# Designing a minibinder for a putative quinol monooxygenase

The target is a putative quinol monooxygenase from Nocardia yamanashiensis.

Target sequence: MRATFKQTIGAAAGREIHPRRLDFGEPCAAVAAEHRGGICWEERWFMPIQHIVTIQVAPGRAGDFAAAFEALKAVVEREDGCEQYDLLQNMVSPDTLVILERWAGQDLLDKHMRAEGAEHQSLIDALIALWAPGTTPSVLRFDS

Starting binder: SIFFAAFKKADSPEFREFLEEALKEARKALRKALKGGKRREALEAFLDLLEEFYPEIREKFPSFSEKDPETLEVFAIEALSFVWSEVEEEEED

This is the structural model for those sequences.
Amino acid sequence: MRATFKQTIGAAAGREIHPRRLDFGEPCAAVAAEHRGGICWEERWFMPIQHIVTIQVAPGRAGDFAAAFEALKAVVEREDGCEQYDLLQNMVSPDTLVILERWAGQDLLDKHMRAEGAEHQSLIDALIALWAPGTTPSVLRFDS
Amino acid sequence: SIFFAAFKKADSPEFREFLEEALKEARKALRKALKGGKRREALEAFLDLLEEFYPEIREKFPSFSEKDPETLEVFAIEALSFVWSEVEEEEED
């Protein structure tokens, strides 16, 4: 049986910290002295962020995905902080698609992610409907 | 990116429910800690919580942890930032 998230947070208040580090980029100065590998989200707020998203689409549906993507791109490119929002296709494996995204800062990417669940939701759902069944996207993140 | 919203909807209702519950509790805990003026402690507790979720995620959703551990790590980073930004915006109200 797993502990609830709330119970785990309460227990962690006095818990030993594991040496494992999540890659959140450059640490803030106050965090770096703790030997945890440190993370400072305030320092990363103004750094550009790139996502490289690889998606398997249902066999033969890449053209439909591209058409649906163009509708989404038309609204996303107008968002503050969107520096790149492109769809690429693997020529050797044509049902493998890649989305290249670049955002001016974390706060602008977070705002975009809220829009994905709100005003862009139907456009996002149209893309999800075209994924190969039983797959999930893969993603790489780079902080420049 | 489409990654975060799509991840929650496309693959696993069990994972989606797990994630939504986890994020809801994370928001509550983070909001409480930040109002207490303990920003550093709140971040450390949140990261510790994610480290405890890793074994459960690996066990219940092996397609993410076995085939693409880097994607799961990016997901955790983006979820953390999203929760953090939500709580900070609430403090302005």

Every structure and effect described here is a computed prediction, not a measurement.

## Binder helices and the target surface

Step 1. Problem: Binder Ser85, in helix 4, rests on target Asp110 and hydrogen-bonds to target Arg114, while binder Glu51 grazes target Arg21. What does Glu51Thr/Ser85Asp do?

Solution: Computed binding goes down, and the binder cannot be placed reliably. The new aspartate may repel target Asp110. The starting design remains the template, the best so far, on which the next mutations are made.

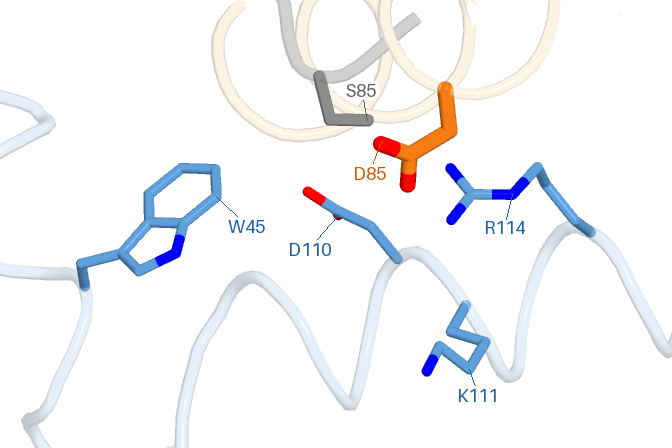
Ser85Asp overlaid on the earlier pose near target Asp110 and Arg114, with the old side chain gray, the new orange and target residues blue. Only one of the repeated predictions is pictured each time, with dashes for its possible hydrogen bonds; a bond that most other predictions lack is treated as absent in the text.

Step 2. Problem: Binder Phe3 and Glu70 touch a target strand at Val139 and Leu140, respectively. How does Phe3Tyr/Glu70Tyr fare?

Solution: It is predicted to bind worse and is dropped. Its placement is uncertain; perhaps the strand cannot accommodate an added hydroxyl or ring.

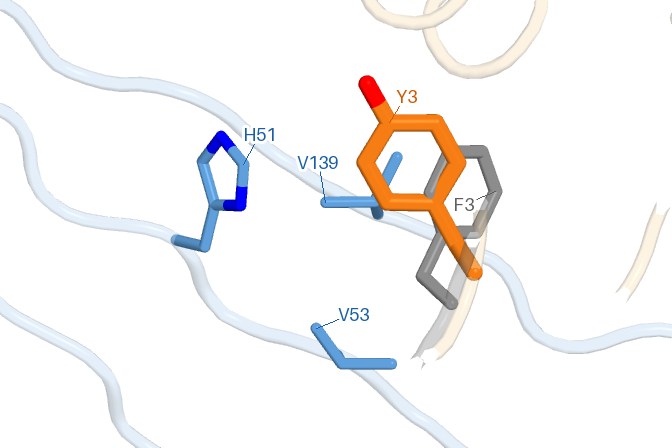
Phe3Tyr beside target His51, Val53 and Val139.

Step 3. Problem: Binder Glu25 and Glu52 make no lasting target contact. Does Glu25Tyr/Glu52Met matter?

Solution: Yes, computed binding falls, so the template stays. No reliable arrangement emerges, and the contacts do not explain why.

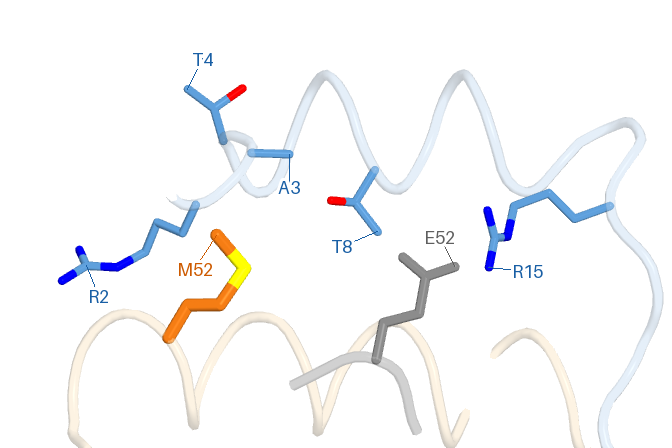
Glu52Met overlaid on the earlier pose near target Arg2, Thr4 and Arg15.

## Along helix 4

Step 4. Problem: Binder Ala76 has no steady partner on the target. What follows from Ala76Leu?

Solution: Computed binding goes up, making this the template. In a shifted pose, leucine reaches target Phe5, as does binder Tyr54. The longer side chain probably helps bury that nonpolar ring.

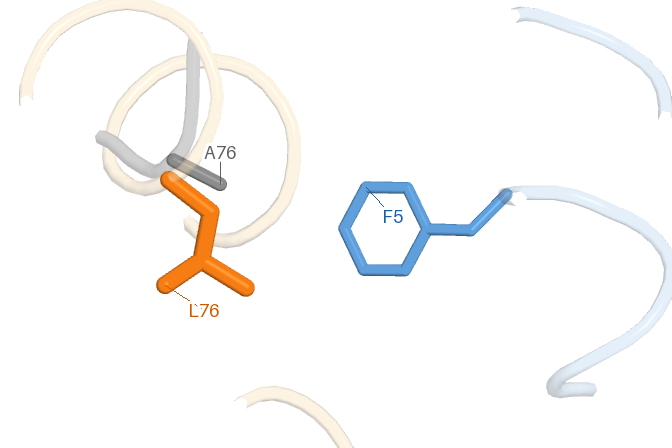
Ala76Leu beside target Phe5, with the old binder overlaid on the new pose.

Step 5. Problem: Binder Thr71 lies against target Ser138 and Val139, hydrogen-bonding to the latter's backbone. What about Thr71Tyr?

Solution: The variant is predicted to bind far worse and is discarded. It has no dependable pose. Tyrosine carries its hydroxyl much farther out, probably breaking the bond and crowding the strand.

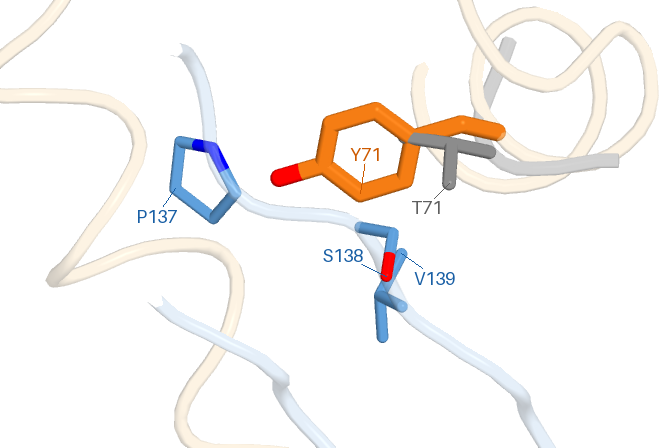
Thr71Tyr overlaid on the earlier pose at target Pro137, Ser138 and Val139.

Step 6. Problem: Binder Ala5 skims target Glu116 and Ile124. Binder Ser81 touches target Trp45 and hydrogen-bonds to target Gln106 and Asp110. What does Ala5Trp/Ser81His do?

Solution: Computed binding rises, and both mutations join the template. The pose shifts, with tryptophan covering target Glu116 and Gly117 and hydrogen-bonding to that glutamate and the backbone of target Met113. Histidine loses serine's hydrogen bonds but meets target Trp41, Trp45 and Gln106. Either ring may help by filling space.

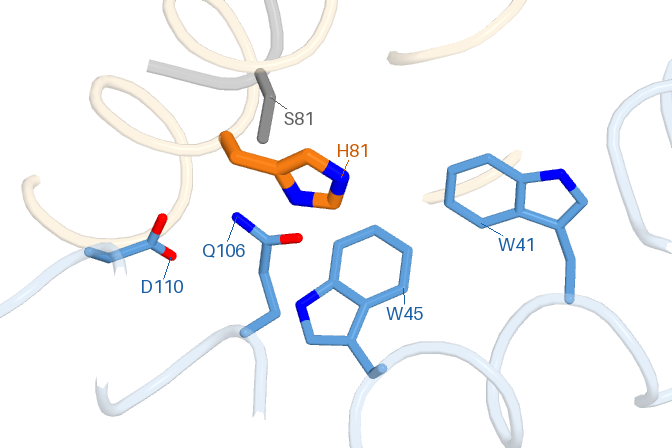
Ser81His among target Trp41, Trp45, Gln106 and Asp110.

Step 7. Problem: Binder Glu78 hydrogen-bonds to target His51 and Gln106, touches target Met113 and forms a salt bridge with target Arg141. Binder His81 sits as just described. How does Glu78Asp/His81Phe compare?

Solution: It is predicted to bind worse and is set aside. Aspartate keeps the salt bridge but loses both hydrogen bonds, perhaps for lack of reach. Phenylalanine leaves the two tryptophans and touches target Thr8 and Gln106. Either loss could matter.

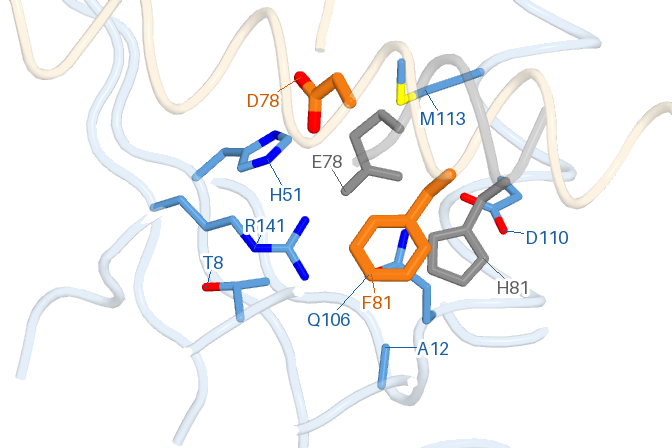
Glu78Asp/His81Phe near target Thr8, His51, Gln106 and Arg141.

## Helix 1 and the nearby polar residues

Step 8. Problem: Binder Lys9 forms a salt bridge with target Asp125, while binder Arg40 has no steady contact. What comes of Lys9Arg/Arg40Glu?

Solution: The pair is predicted to bind better and is carried forward. Arginine keeps the bridge, glutamate finds no partner, and a shift brings binder Arg39 onto target Trp41. These contacts offer no clear explanation.

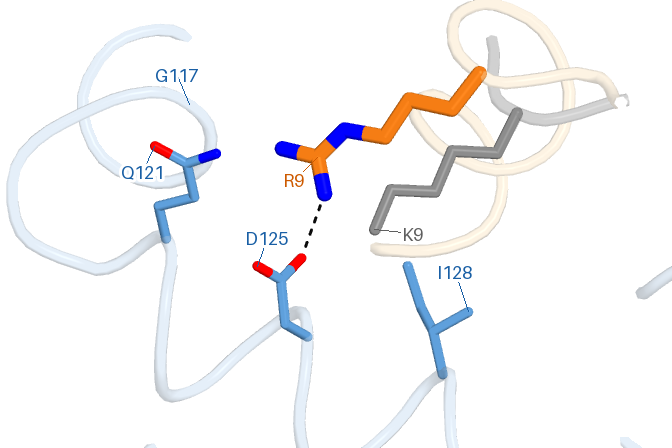
Lys9Arg near target Gln121, Asp125 and Ile128.

Step 9. Problem: Binder Phe82 lies against target Met113 and Arg114; binder Phe46 has no lasting contact. What is the effect of Phe46Trp/Phe82Tyr?

Solution: Computed binding drops sharply, and neither is kept. Tyrosine retains the same partners and tryptophan gains none, but binder Arg9 loses its salt bridge. The added bulk may act indirectly by displacing the binder.

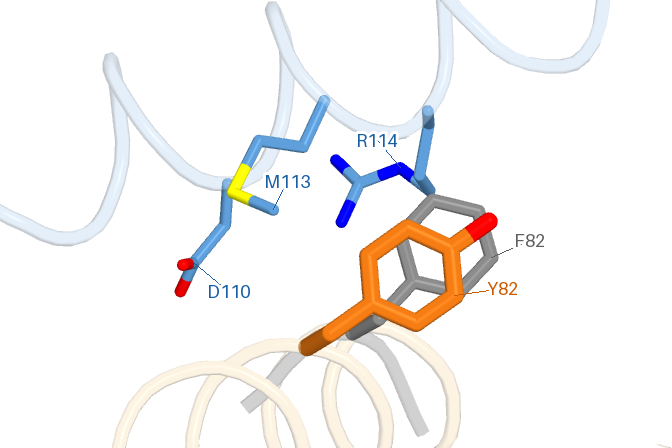
Phe82Tyr beside target Asp110, Met113 and Arg114.

Step 10. Problem: Binder Ser1 hydrogen-bonds to target His51 and Glu101 and, through its backbone, to target Glu116. Binder Glu51 now touches target Phe5. How does Ser1Ala/Glu51Gln fare?

Solution: It is predicted to bind far worse, so the template stands. Alanine touches target His51 without any of those bonds, and glutamine has no steady contact. The missing hydroxyl is a plausible cause, though it is not tested alone.

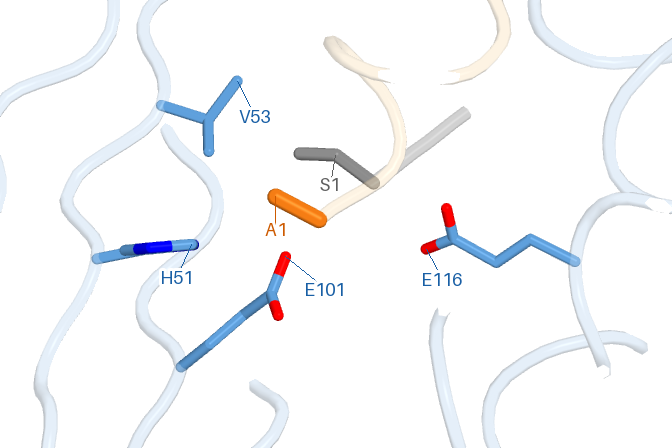
Ser1Ala among target His51, Glu101 and Glu116.

Step 11. Problem: Binder Glu78 still links target His51, Gln106 and Arg141, while binder Arg58 has no regular partner. What does Arg58Met/Glu78Pro do?

Solution: Computed binding goes far down, and the pair is dropped. No trustworthy pose remains. Proline cannot make glutamate's polar contacts and probably distorts helix 4.

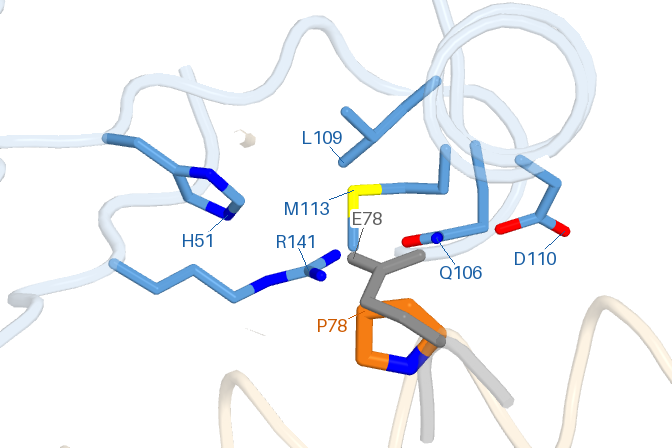
Glu78Pro near target His51, Gln106 and Arg141.

Step 12. Problem: Binder Trp5 covers target Glu116, Gly117 and Ile124, and binder Ala6 meets target Trp131 and Pro137. What happens with Trp5Lys/Ala6Ile?

Solution: A steep fall in computed binding leaves the template unchanged. Lysine only brushes target Ile128, while isoleucine keeps alanine's partners. Losing the broad ring, crowding at position 6, or both could be responsible.

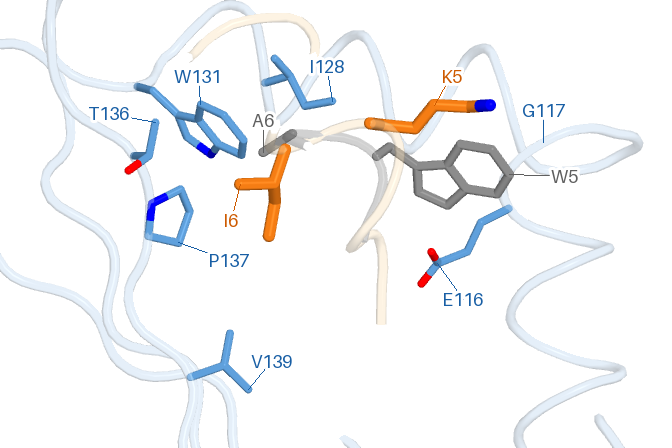
Trp5Lys/Ala6Ile near target Glu116, Ile128, Trp131 and Pro137.

## Helix 3 and the surroundings of target Arg141

Step 13. Problem: Binder Arg58, in helix 3, makes no steady target contact. What does Arg58His do?

Solution: Computed binding stays about level, and the template keeps arginine. Histidine also finds no partner, suggesting that this position contributes little directly.

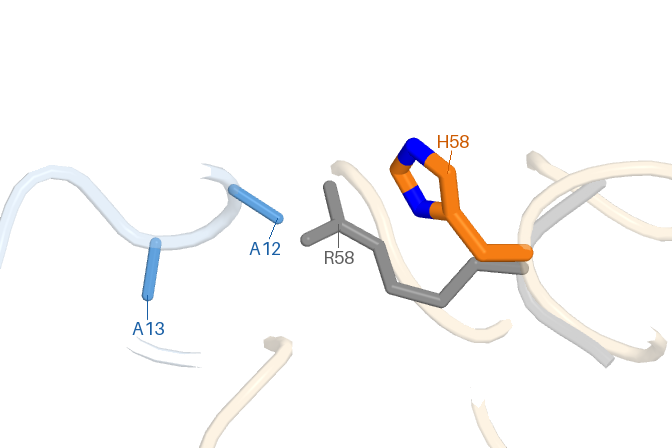
Arg58His with target Ala12 and Ala13.

Step 14. Problem: Binder Tyr54 touches target Ile9, and binder Glu78 holds its hydrogen bonds and salt bridge. How does Tyr54Trp/Glu78Tyr compare?

Solution: It is predicted to bind much worse and is discarded. Tryptophan has no lasting contact. The new tyrosine hydrogen-bonds to target His51 and Arg141 but lacks the salt bridge and the bond to target Gln106. Position 78 may need both glutamate's charge and its length, although no step isolates it.

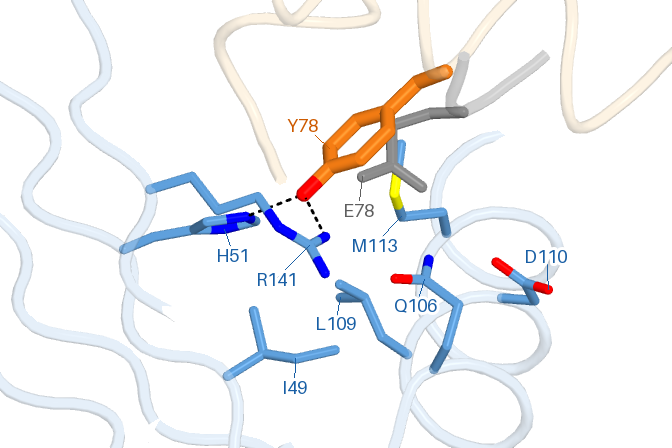
Glu78Tyr among target His51, Gln106, Met113 and Arg141.

Step 15. Problem: Binder Ile77 just reaches target Arg141, and binder Ala29 has no steady contact. What follows from Ala29Leu/Ile77Glu?

Solution: Computed binding goes up, and both enter the template. In a shifted pose, glutamate forms salt bridges with target Arg44 and Arg141. Matching this positive patch is the likely reason, though leucine, still without a partner, could help indirectly.

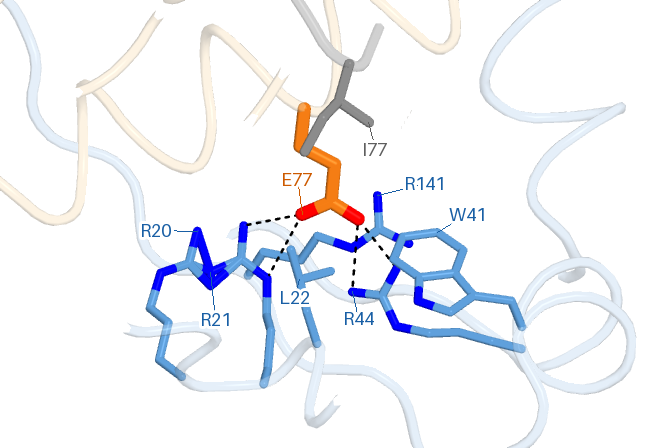
Ile77Glu near target Trp41, Arg44 and Arg141.

## The target's tryptophans

Step 16. Problem: Binder Leu43 rests on target Trp45, while binder Glu73 has no regular partner. What does Leu43Phe/Glu73Lys do?

Solution: The variant is predicted to bind worse and is not kept. Phenylalanine meets target Trp41 instead, and binder Glu77 loses its bridge to target Arg141. Lysine makes no steady target contact but, one helical turn away, might compete for that glutamate.

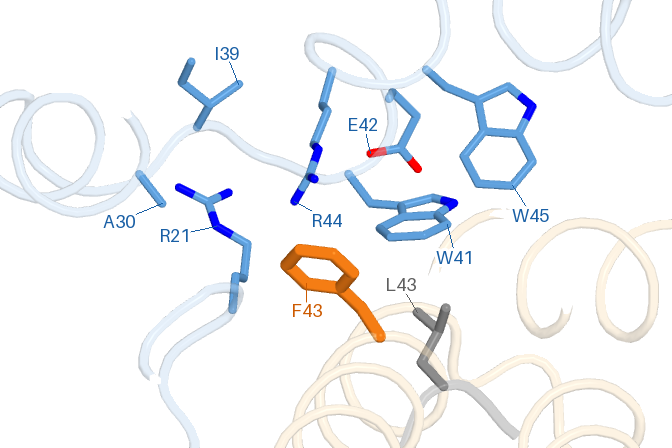
Leu43Phe near target Trp41, Arg44 and Trp45.

Step 17. Problem: Binder Ala6 sits against target Trp131 and Pro137; binder Asp48 now has no lasting contact. What about Ala6Ile/Asp48Glu?

Solution: Computed binding falls steeply, and the template stays. Glutamate reaches target Phe5 and isoleucine adds target Ile128, but binder Ile2 loses target Trp131. The branched side chain may push its neighbour away.

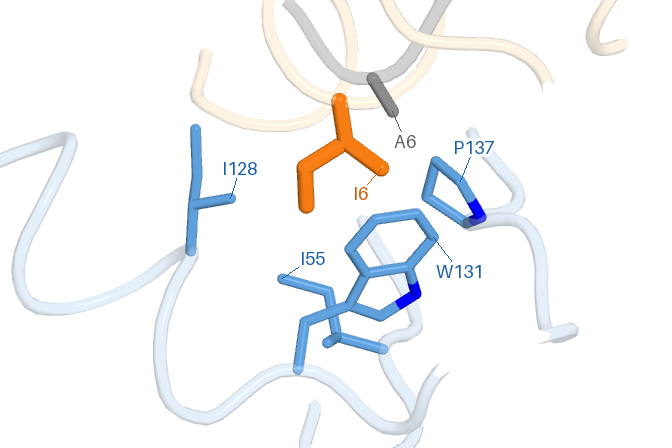
Ala6Ile among target Ile55, Ile128, Trp131 and Pro137.

Step 18. Problem: Binder Lys32 has no steady partner, and binder Ala6 still meets target Trp131 and Pro137. How does Ala6Ile/Lys32Glu fare?

Solution: This pair is also predicted to bind far worse and is dropped. Again isoleucine gains target Ile128 while binder Ile2 loses target Trp131. Ala6Ile is never tested alone, but large losses with three different companions suggest that it is too bulky.

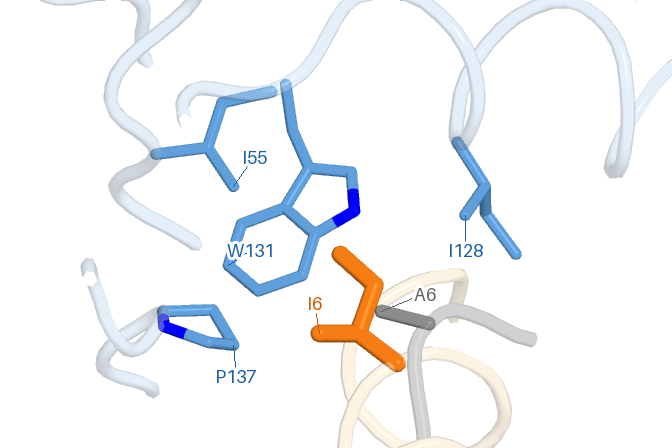
Ala6Ile beside target Ile128, Trp131 and Pro137.

## The whole interface

The best design is the template from step 15, which is predicted to bind far better than the start. It carries Ala5Trp/Lys9Arg/Ala29Leu/Arg40Glu/Ala76Leu/Ile77Glu/Ser81His.

Final binder: SIFFWAFKRADSPEFREFLEEALKEARKLLRKALKGGKREEALEAFLDLLEEFYPEIREKFPSFSEKDPETLEVFLEEALHFVWSEVEEEEED

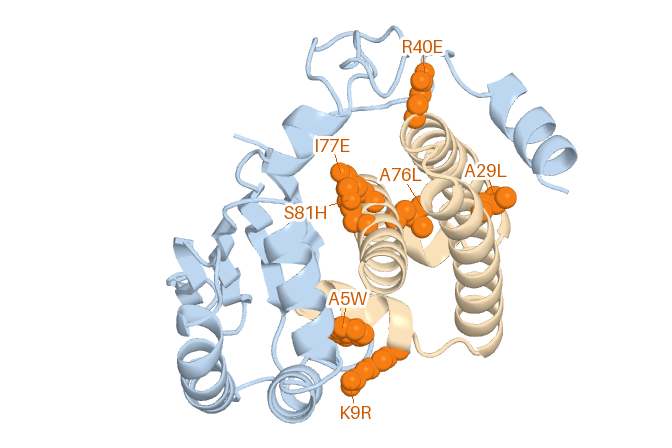
The final complex, with the target pale blue, the binder pale orange and side chains that differ from the start as orange spheres.

At the binder's N-terminus and helix 1, the predictions favor a small hydrogen-bonding Ser1 near target Glu101, nonpolar Ile2 and Phe3 against target Ile128, Trp131 and Val139, and a broad Trp5 over target Glu116. They also favor a small binder Ala6 and a positive residue at position 9 for target Asp125.

On binder helix 4, they favor a compact Thr71 bonded to the backbone of target Val139, glutamates at 77 and 78 around target Arg141, histidine at 81 against target Trp45, and Phe82 and Ser85 beside target Arg114. Leucine is favored at 76, although its contact with target Phe5 does not persist in the final pose.

Many of these preferences are inferred from paired mutations. With that caution, the predictions argue against added bulk at binder positions 6 and 71, removing the hydroxyl at 1 or the ring at 5, replacing glutamate at 78, and putting an acid at 85 beside target Asp110.